Researcher: How does a nanobody grip a surface where a few greasy leucines lie among charged side chains, on helices that give way to cysteine-bearing loops? Burying the leucines can pay, but burying a charge without a partner is costly. The target is a zinc finger DksA/TraR C4-type domain-containing protein from Gammaproteobacteria.

The target sequence is: MGVPDFDPRAALDALAAEYSQRAEAIRRDLGQIHSPDFAEQAQQRQNDDVLRALLAEAEAGMRQVGLARLRLADGTYGECARCGEPIESRRLRALPAAEHCLRCADLQH

The starting nanobody is: QVQLQESGGGVVGPGGSLRLACAFSGRTSGILAKAWFRQTPGEERDFVAAIRVSDGRTSYGDFVEGRFTITRDNAKNTVNLQMNFLKPEDTADYYCAALYRFRNGGLTTYWGQGTQVTVSS

The predicted pose of the binder on its target:
């Protein structure tokens, strides 16, 4: 039952795999041919809009993982990209690609 | 501002080699690390390699498997990516990047415009 000590490299690798799998599945769904029925085309277009939004989220996640890998390579992993202060360990365990501390993340809202 | 310009992309057969170069200009004193990423069509940029400016320590993405080497020339303000034993899977746009620290402690990444590498059978 034990959870291993936090390993940022392994956590980022797992997160990248998850986002990649999501993006792949969404791209397959978006590749399906639409019905010639006009009413069904309107519903399929709305569904495609939702899928495109979810794809954008997965792609943004992949981008954040890549940037986090660069920070890991430099030794600045765990530093807030806005203010330079440490990101809380609990936040990094939950969000391994987090760029900002809690305070700076709140300011983005 | 930091400007980055890649060069050296091209077409090679499997098993071939290419050497990419990136020139950095502008306000480069805030750069902490210089790096390469790659992007295949329909995907996001993936980490390839980085070199830390302060001491030259290098890091590589797992898929590199010892085939690529990042080096720098401080006098020319450039970094290079030597790519050996190229595979079709290495086909991508390759971007250089600079991790930059502002005086307030914040970080940003500057990007080049990319150079295409195509490995065709």
């Amino acid at each position: 039952m034990g959870v291993p000590d936090f390993d940022p490299r392994a956590a980022l690798d797992a997160l990248a795999a998850e986002y990649s799998q999501r993006a792949e599945a969404i791209r397959r769904d978006l590749g399906q041919i639409h019905s010639p029925d006009f009413a069904e085309q309107a519903q399929q277009r709305q569904n495609d809009d939702v899928l495109r939004a979810l794809l954008a989220e997965a792609e943004a996640g992949m981008r954040q993982v890549g940037l986090a890998r660069l920070r890991l390579a430099d030794g600045t992993y765990g530093e807030c990209a806005r203010c330079g202060e440490p990101i809380e360990s609990r936040r990094l365990r939950a969000l391994p690609a987090a760029e900002h501390c809690l305070r700076c993340a709140d300011l983005q809202h | 501002q930091v400007q980055l310009q890649e060069s050296g992309g091209g077409v090679v057969g499997p098993g071939g080699s290419l050497r990419l170069a990136c020139a950095f200009s502008g306000r480069t004193s805030g750069i902490l690390a210089k790096a390469w990423f790659r992007q295949t069509p329909g995907e996001e940029r993936d980490f390839v390699a980085a070199i830390r400016v302060s001491d030259g320590r290098t890091s590589y993405g797992d898929f590199v498997e010892g085939r690529f080497t990042i080096t720098r020339d401080n006098a020319k303000n450039t970094v290079n990516l030597q790519m050996n034993f190229l595979k079709p899977e290495d086909t991508a746009d390759y971007y250089c990047a600079a991790l930059y620290r502002f005086r307030n402690g914040g970080l940003t990444t500057y990007w080049g415009q990319g150079t295409q590498v195509t490995v065709s059978s």

Modeller: Every structure and every shift in binding here is computed, not measured. Numbering runs sequentially along each chain, without an antibody scheme. Changes are always to the nanobody, and each variant is built on and compared with the incumbent, the best design so far.

Researcher: What does L32E+N104S+T109V do, in CDR1 and CDR3?

Modeller: The starting design has no reliable pose from which to read old contacts. The variant is predicted to bind better and becomes the incumbent. S104 brushes target R82 and C83, and V109 brushes target L67 and L70. E32 sits near target D74, a like charge, so these contacts hardly explain the gain, and no single change can claim it.

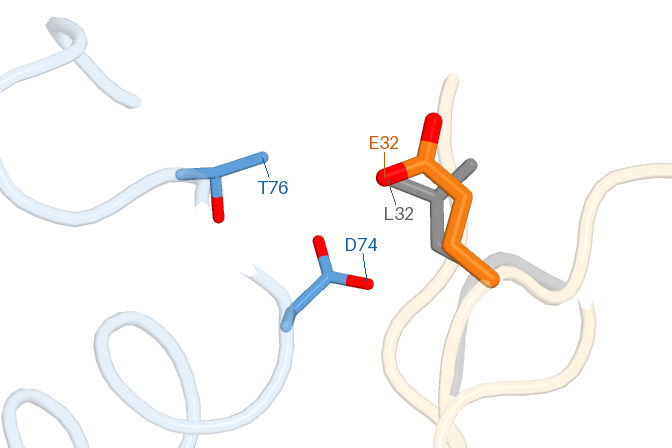
L32E near target D74 and T76, with the old side chain gray, the new one orange and target residues blue. The close-ups each come from a single predicted structure, whose polar contacts are dashed; a bond that most other predictions lack is treated as absent in the text.

Researcher: And A33V+A35V+S104G?

Modeller: In CDR1, A33 packs against target D74 and A35 against target L70, while S104 grazes the cysteine loop. This is a far poorer predicted binder, with no dependable pose. Branched valines may crowd spaces that suit a methyl group, though the three changes are not separated.

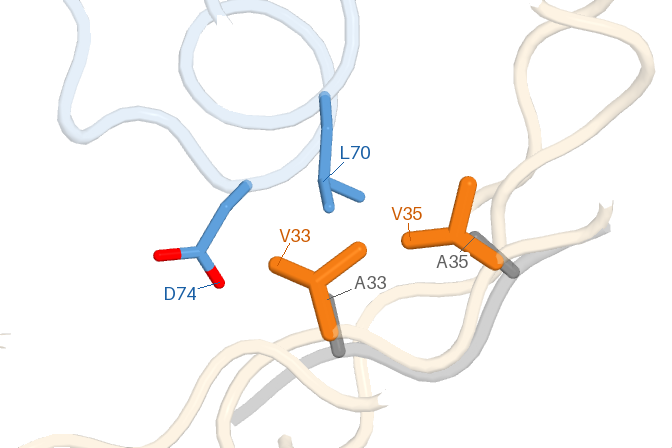
A33V+A35V with target L70 and D74.

Researcher: How does R101H fare?

Modeller: R101, in CDR3, forms a salt bridge with target E79. With histidine the nanobody is predicted to bind far worse, and its placement becomes uncertain. Shorter and mostly neutral, histidine probably cannot sustain the bridge.

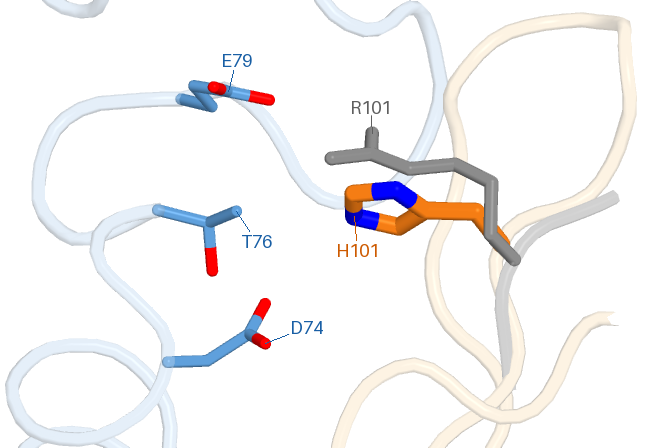
R101H with target D74, T76 and E79.

Researcher: What about A50K+S59Q, in CDR2?

Modeller: A50 lightly touches target L70 and A73, and S59 skims target R9 and A73. The pair makes a much poorer predicted binder, without a settled pose. Lysine might force a charge against nonpolar surface, or glutamine might lack room.

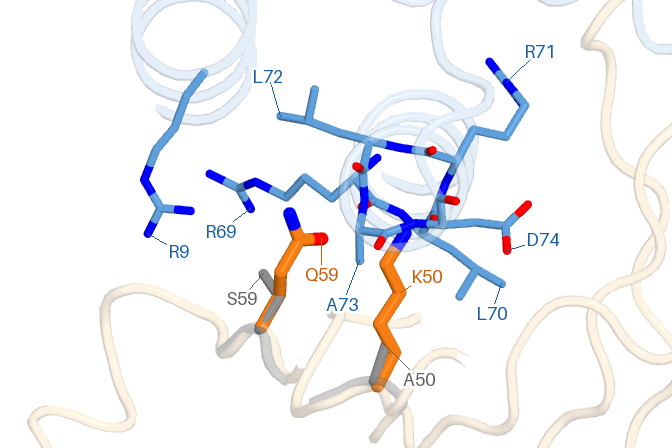
A50K+S59Q with target R9, L70 and A73.

Researcher: And S59H by itself?

Modeller: It replaces the same serine beside target R9 and A73. The variant is predicted to bind far worse and has no clear docking position. Perhaps the ring is too bulky, since a light contact need not mean spare room.

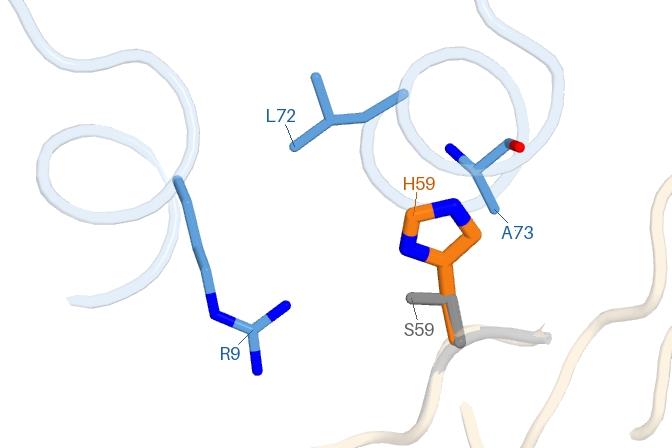
S59H with target R9, L72 and A73.

Researcher: What happens with G105V?

Modeller: G105, in CDR3, just reaches target C80, C83 and G84. Valine gives a far poorer predicted binder that cannot be placed reliably. Glycine may allow a close approach or a backbone turn that a branched residue resists.

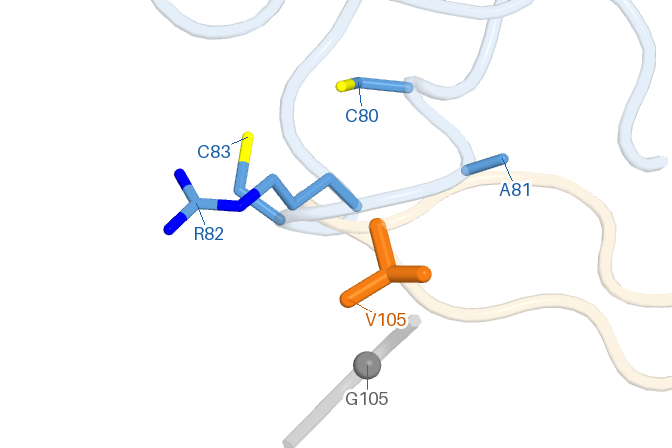
G105V beside target C80 through C83.

Researcher: What about R52V?

Modeller: R52, in CDR2, packs against target D74 and hydrogen-bonds to its backbone. The variant is predicted to bind much worse, leaving no trustworthy pose. Valine has neither arginine's reach nor its side-chain hydrogen-bond donors, which likely accounts for the loss.

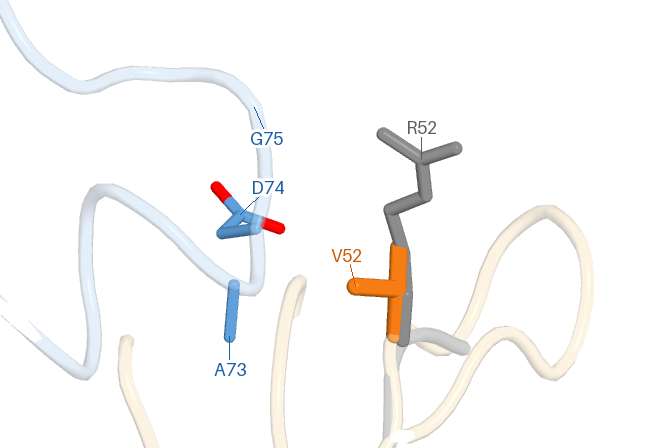
R52V with target A73, D74 and G75.

Researcher: How about A50M+L99I?

Modeller: A50 grazes target L70 and A73, while L99, in CDR3, rests on target L70 and D74. The result is a far poorer predicted binder of uncertain orientation. Both replacements are nonpolar, so shape may be the trouble: methionine is longer, and isoleucine branches nearer the backbone.

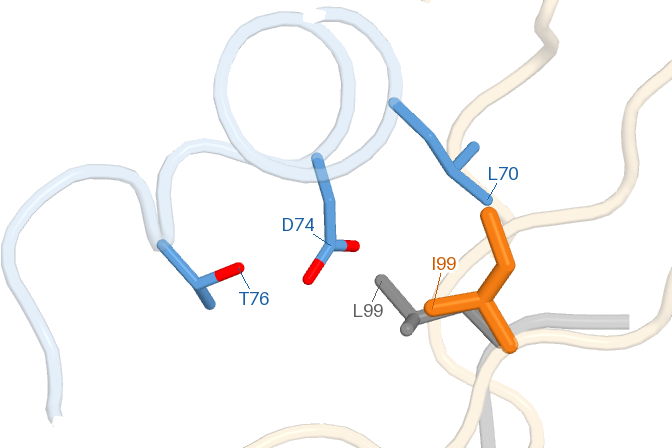
L99I with target L70, D74 and T76.

Researcher: And E32D+L107M+V109I?

Modeller: E32 lies near target D74, and V109 skims target L67 and L70. L107, in CDR3, packs on target T76 and A81 and shares a backbone-to-backbone hydrogen bond with A81. Together the changes are predicted to bind far worse, with no firm pose. Each preserves chemical class, so fit may matter, but the culprit is unclear.

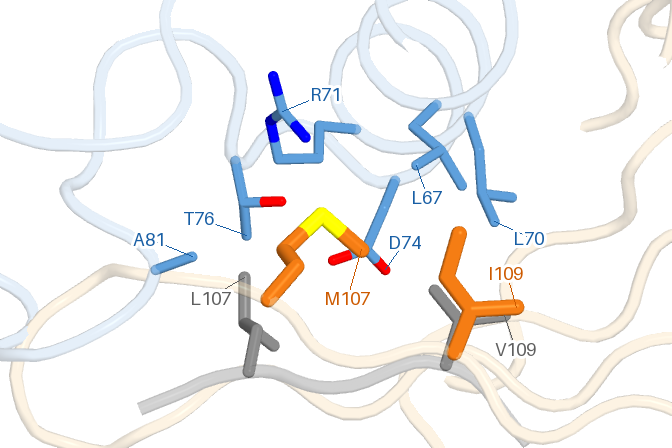
L107M+V109I with target L67, L70, T76 and A81.

Researcher: What does G106P+V109R do?

Modeller: G106, in CDR3, brushes target A81 and R82, and V109 borders the target's two leucines. This variant is a much poorer predicted binder, and no convincing pose emerges. Proline could distort the loop, while arginine could bring an unpaired charge to a greasy patch.

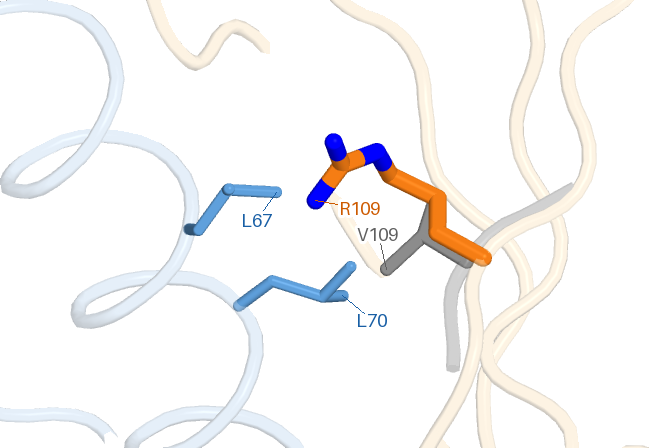
V109R with target L67 and L70.

Researcher: And A50G+S59F+R101E?

Modeller: A50 and S59 both graze target A73, and R101 pairs with target E79. The combination is predicted to bind far worse and loses its defined pose. Facing E79 with another acid is a plausible cause, although the CDR2 changes could contribute.

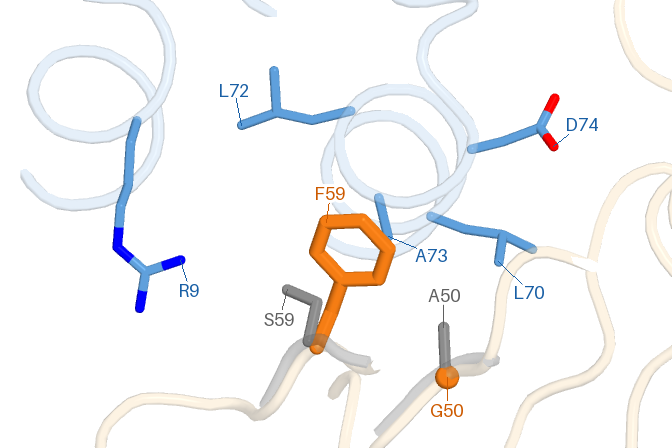
A50G+S59F with target R9, L70 and A73.

Researcher: How does A50M+G105T+G106E fare?

Modeller: A50 skims the target helix, and the two glycines lie lightly along the target's cysteine loop. It is a far poorer predicted binder, lacking a reliable pose. All three changes add bulk, which may obstruct a close approach.

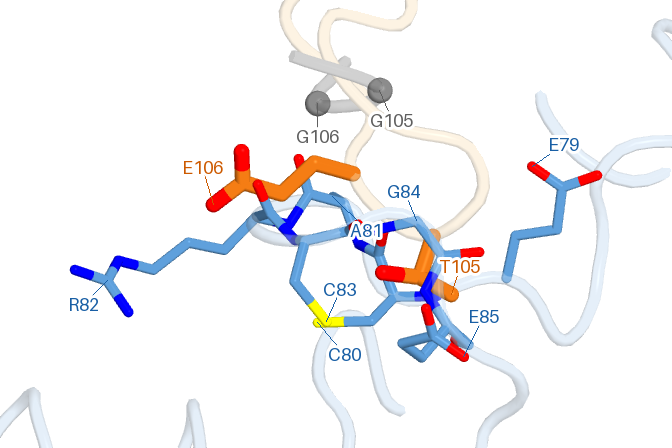
G105T+G106E beside target E79 through E85.

Researcher: What about L99Y?

Modeller: The leucine packs against target L70 and D74. With tyrosine, the design is predicted to bind much worse and cannot be positioned with confidence. A large, flat ring probably fits poorly where leucine sits.

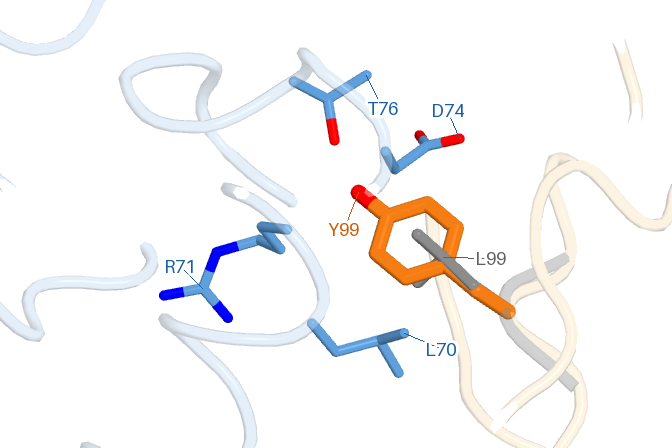
L99Y with target L70, R71, D74 and T76.

Researcher: And R101G?

Modeller: This replaces the arginine paired with target E79. It too is a far poorer predicted binder with an unresolved pose. Glycine may loosen the loop, but histidine, glutamate and glycine all forfeit a dependable positive charge, which points to the salt bridge.

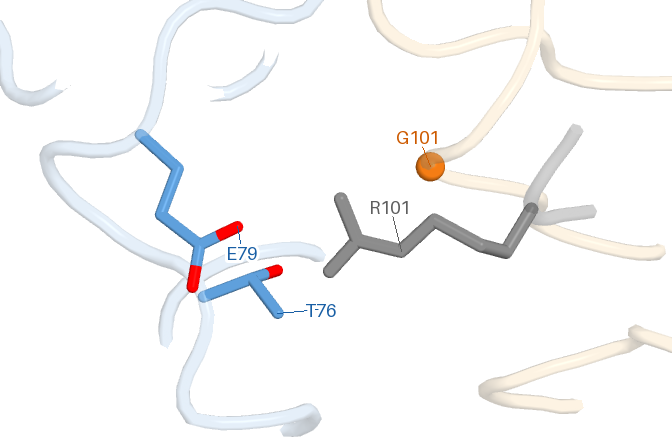
R101G with target T76 and E79.

Researcher: What happens with A33N?

Modeller: The alanine nestles against target D74. Asparagine is predicted to bind far worse, with no assured pose. Both it and the earlier valine outgrow alanine, suggesting that space is tight.

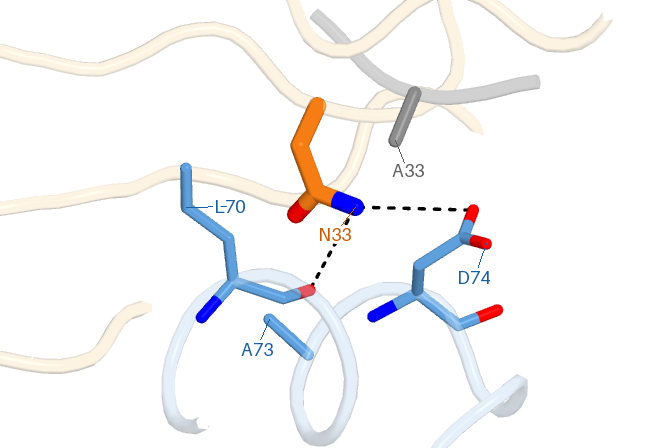
A33N with target L70, A73 and D74.

Researcher: How about G105T+G106F?

Modeller: G105 skims target C80, C83 and G84, and G106 skims target A81 and R82. The pair is a much poorer predicted binder, and its orientation is in doubt. Added side chains may crowd or reshape the loop, though G106 is never changed alone.

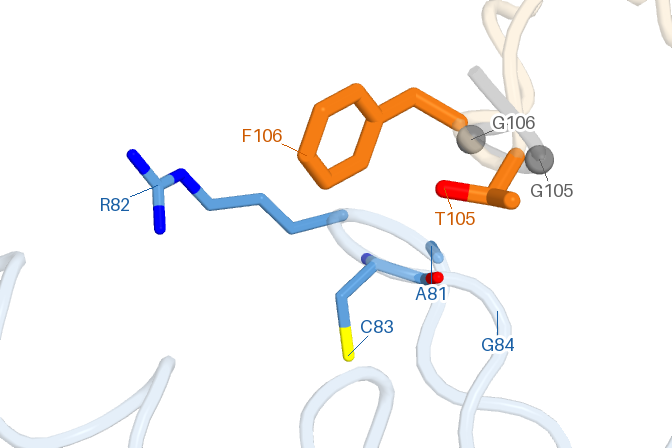
G105T+G106F beside target A81 through G84.

Researcher: And T108K?

Modeller: T108, in CDR3, has no persistent contact with the target. The variant is predicted to bind better, making it the incumbent. K108 has no persistent contact either, so the contacts leave this gain unexplained.

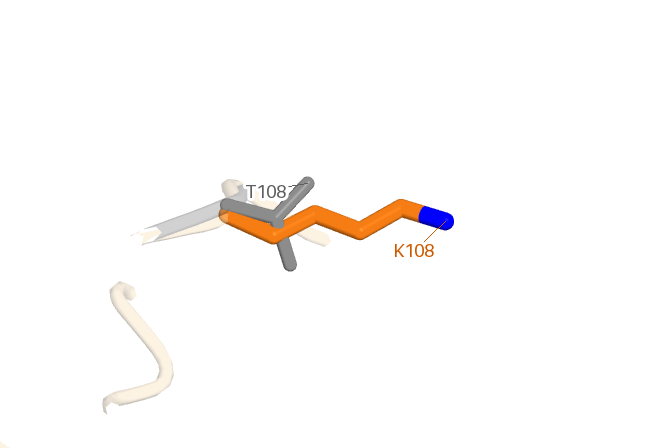
T108K, with no target residue close enough to be drawn.

Researcher: What does F102L+S104G do?

Modeller: F102, in CDR3, makes no lasting target contact, and S104 brushes target R82 and C83. This is a better predicted binder and takes over as incumbent. L102 also lacks a lasting contact, and G104 grazes only C83. Elsewhere, framework E44 gains a backbone hydrogen bond to target E59 and L107 settles against target T76, while S59 gives up packing on target A73.

The nanobody may have shifted slightly, but neither change can be credited alone. The result does suggest that the valines caused the trouble in A33V+A35V+S104G.

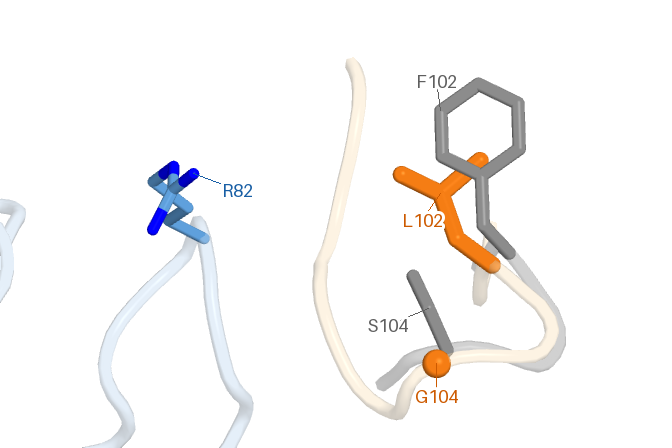
F102L+S104G with target R82.

Researcher: And R52S+L107H?

Modeller: R52 packs on target D74 and bonds to its backbone, while L107 lies against target T76 and A81. The variant is predicted to bind far worse, with no credible pose. Serine, like valine, probably cannot reach D74's backbone, and histidine may spoil the leucine's packing.

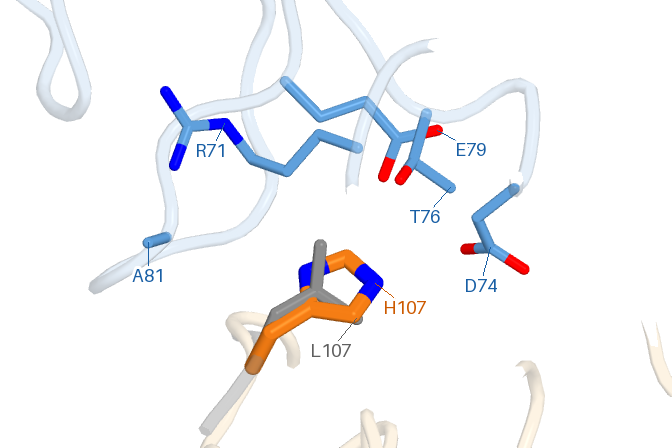
L107H with target D74, T76, E79 and A81.

Researcher: Which design comes out best overall?

Modeller: The one carrying L32E+F102L+N104G+T108K+T109V relative to the start. It is predicted to bind far better than the starting nanobody, although confidence in its modelled interface is only moderate.

Its sequence is: QVQLQESGGGVVGPGGSLRLACAFSGRTSGIEAKAWFRQTPGEERDFVAAIRVSDGRTSYGDFVEGRFTITRDNAKNTVNLQMNFLKPEDTADYYCAALYRLRGGGLKVYWGQGTQVTVSS

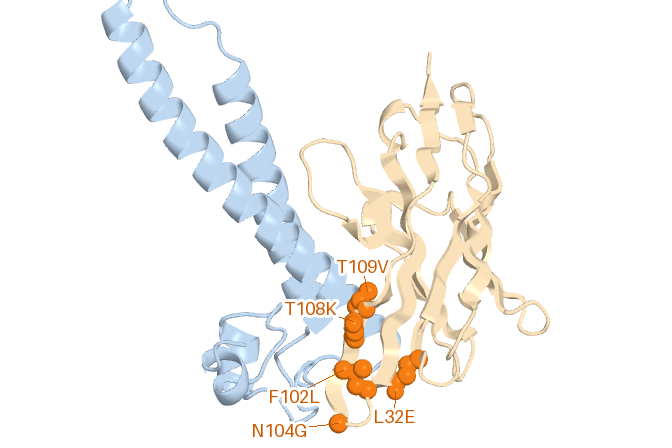
The final complex, with the target pale blue, the nanobody pale orange and side chains that differ from the start as orange spheres.

Researcher: So what does this target want from a binder?

Modeller: The predictions favor nonpolar cover for the target helix around L67 and L70, supplied by nanobody L99 and framework F37, F47 and W111. They favor arginine at nanobody position 101 for target E79, arginine at 52 for the backbone of target D74, and leucine at 107 against target T76 and A81. Framework E43 and E44 add salt bridges to target R27 and R63.

The framework residues are never varied, and L107 only alongside other changes, so their roles are less certain. Like charges also remain close, with nanobody E32, E43, R45 and D62 near target D74, E59, R63 and D13 respectively, and nothing shows that they help.

Small residues are favored where the nanobody approaches closely: alanine at 33, serine at 59, glycine at 105 and, more tentatively, the alanines at 35 and 50 and glycine at 106. The predicted gains come from CDR positions with little or no packing on the target. The changes to avoid are adding bulk at the close approaches, reshaping L99, and removing R52 or R101.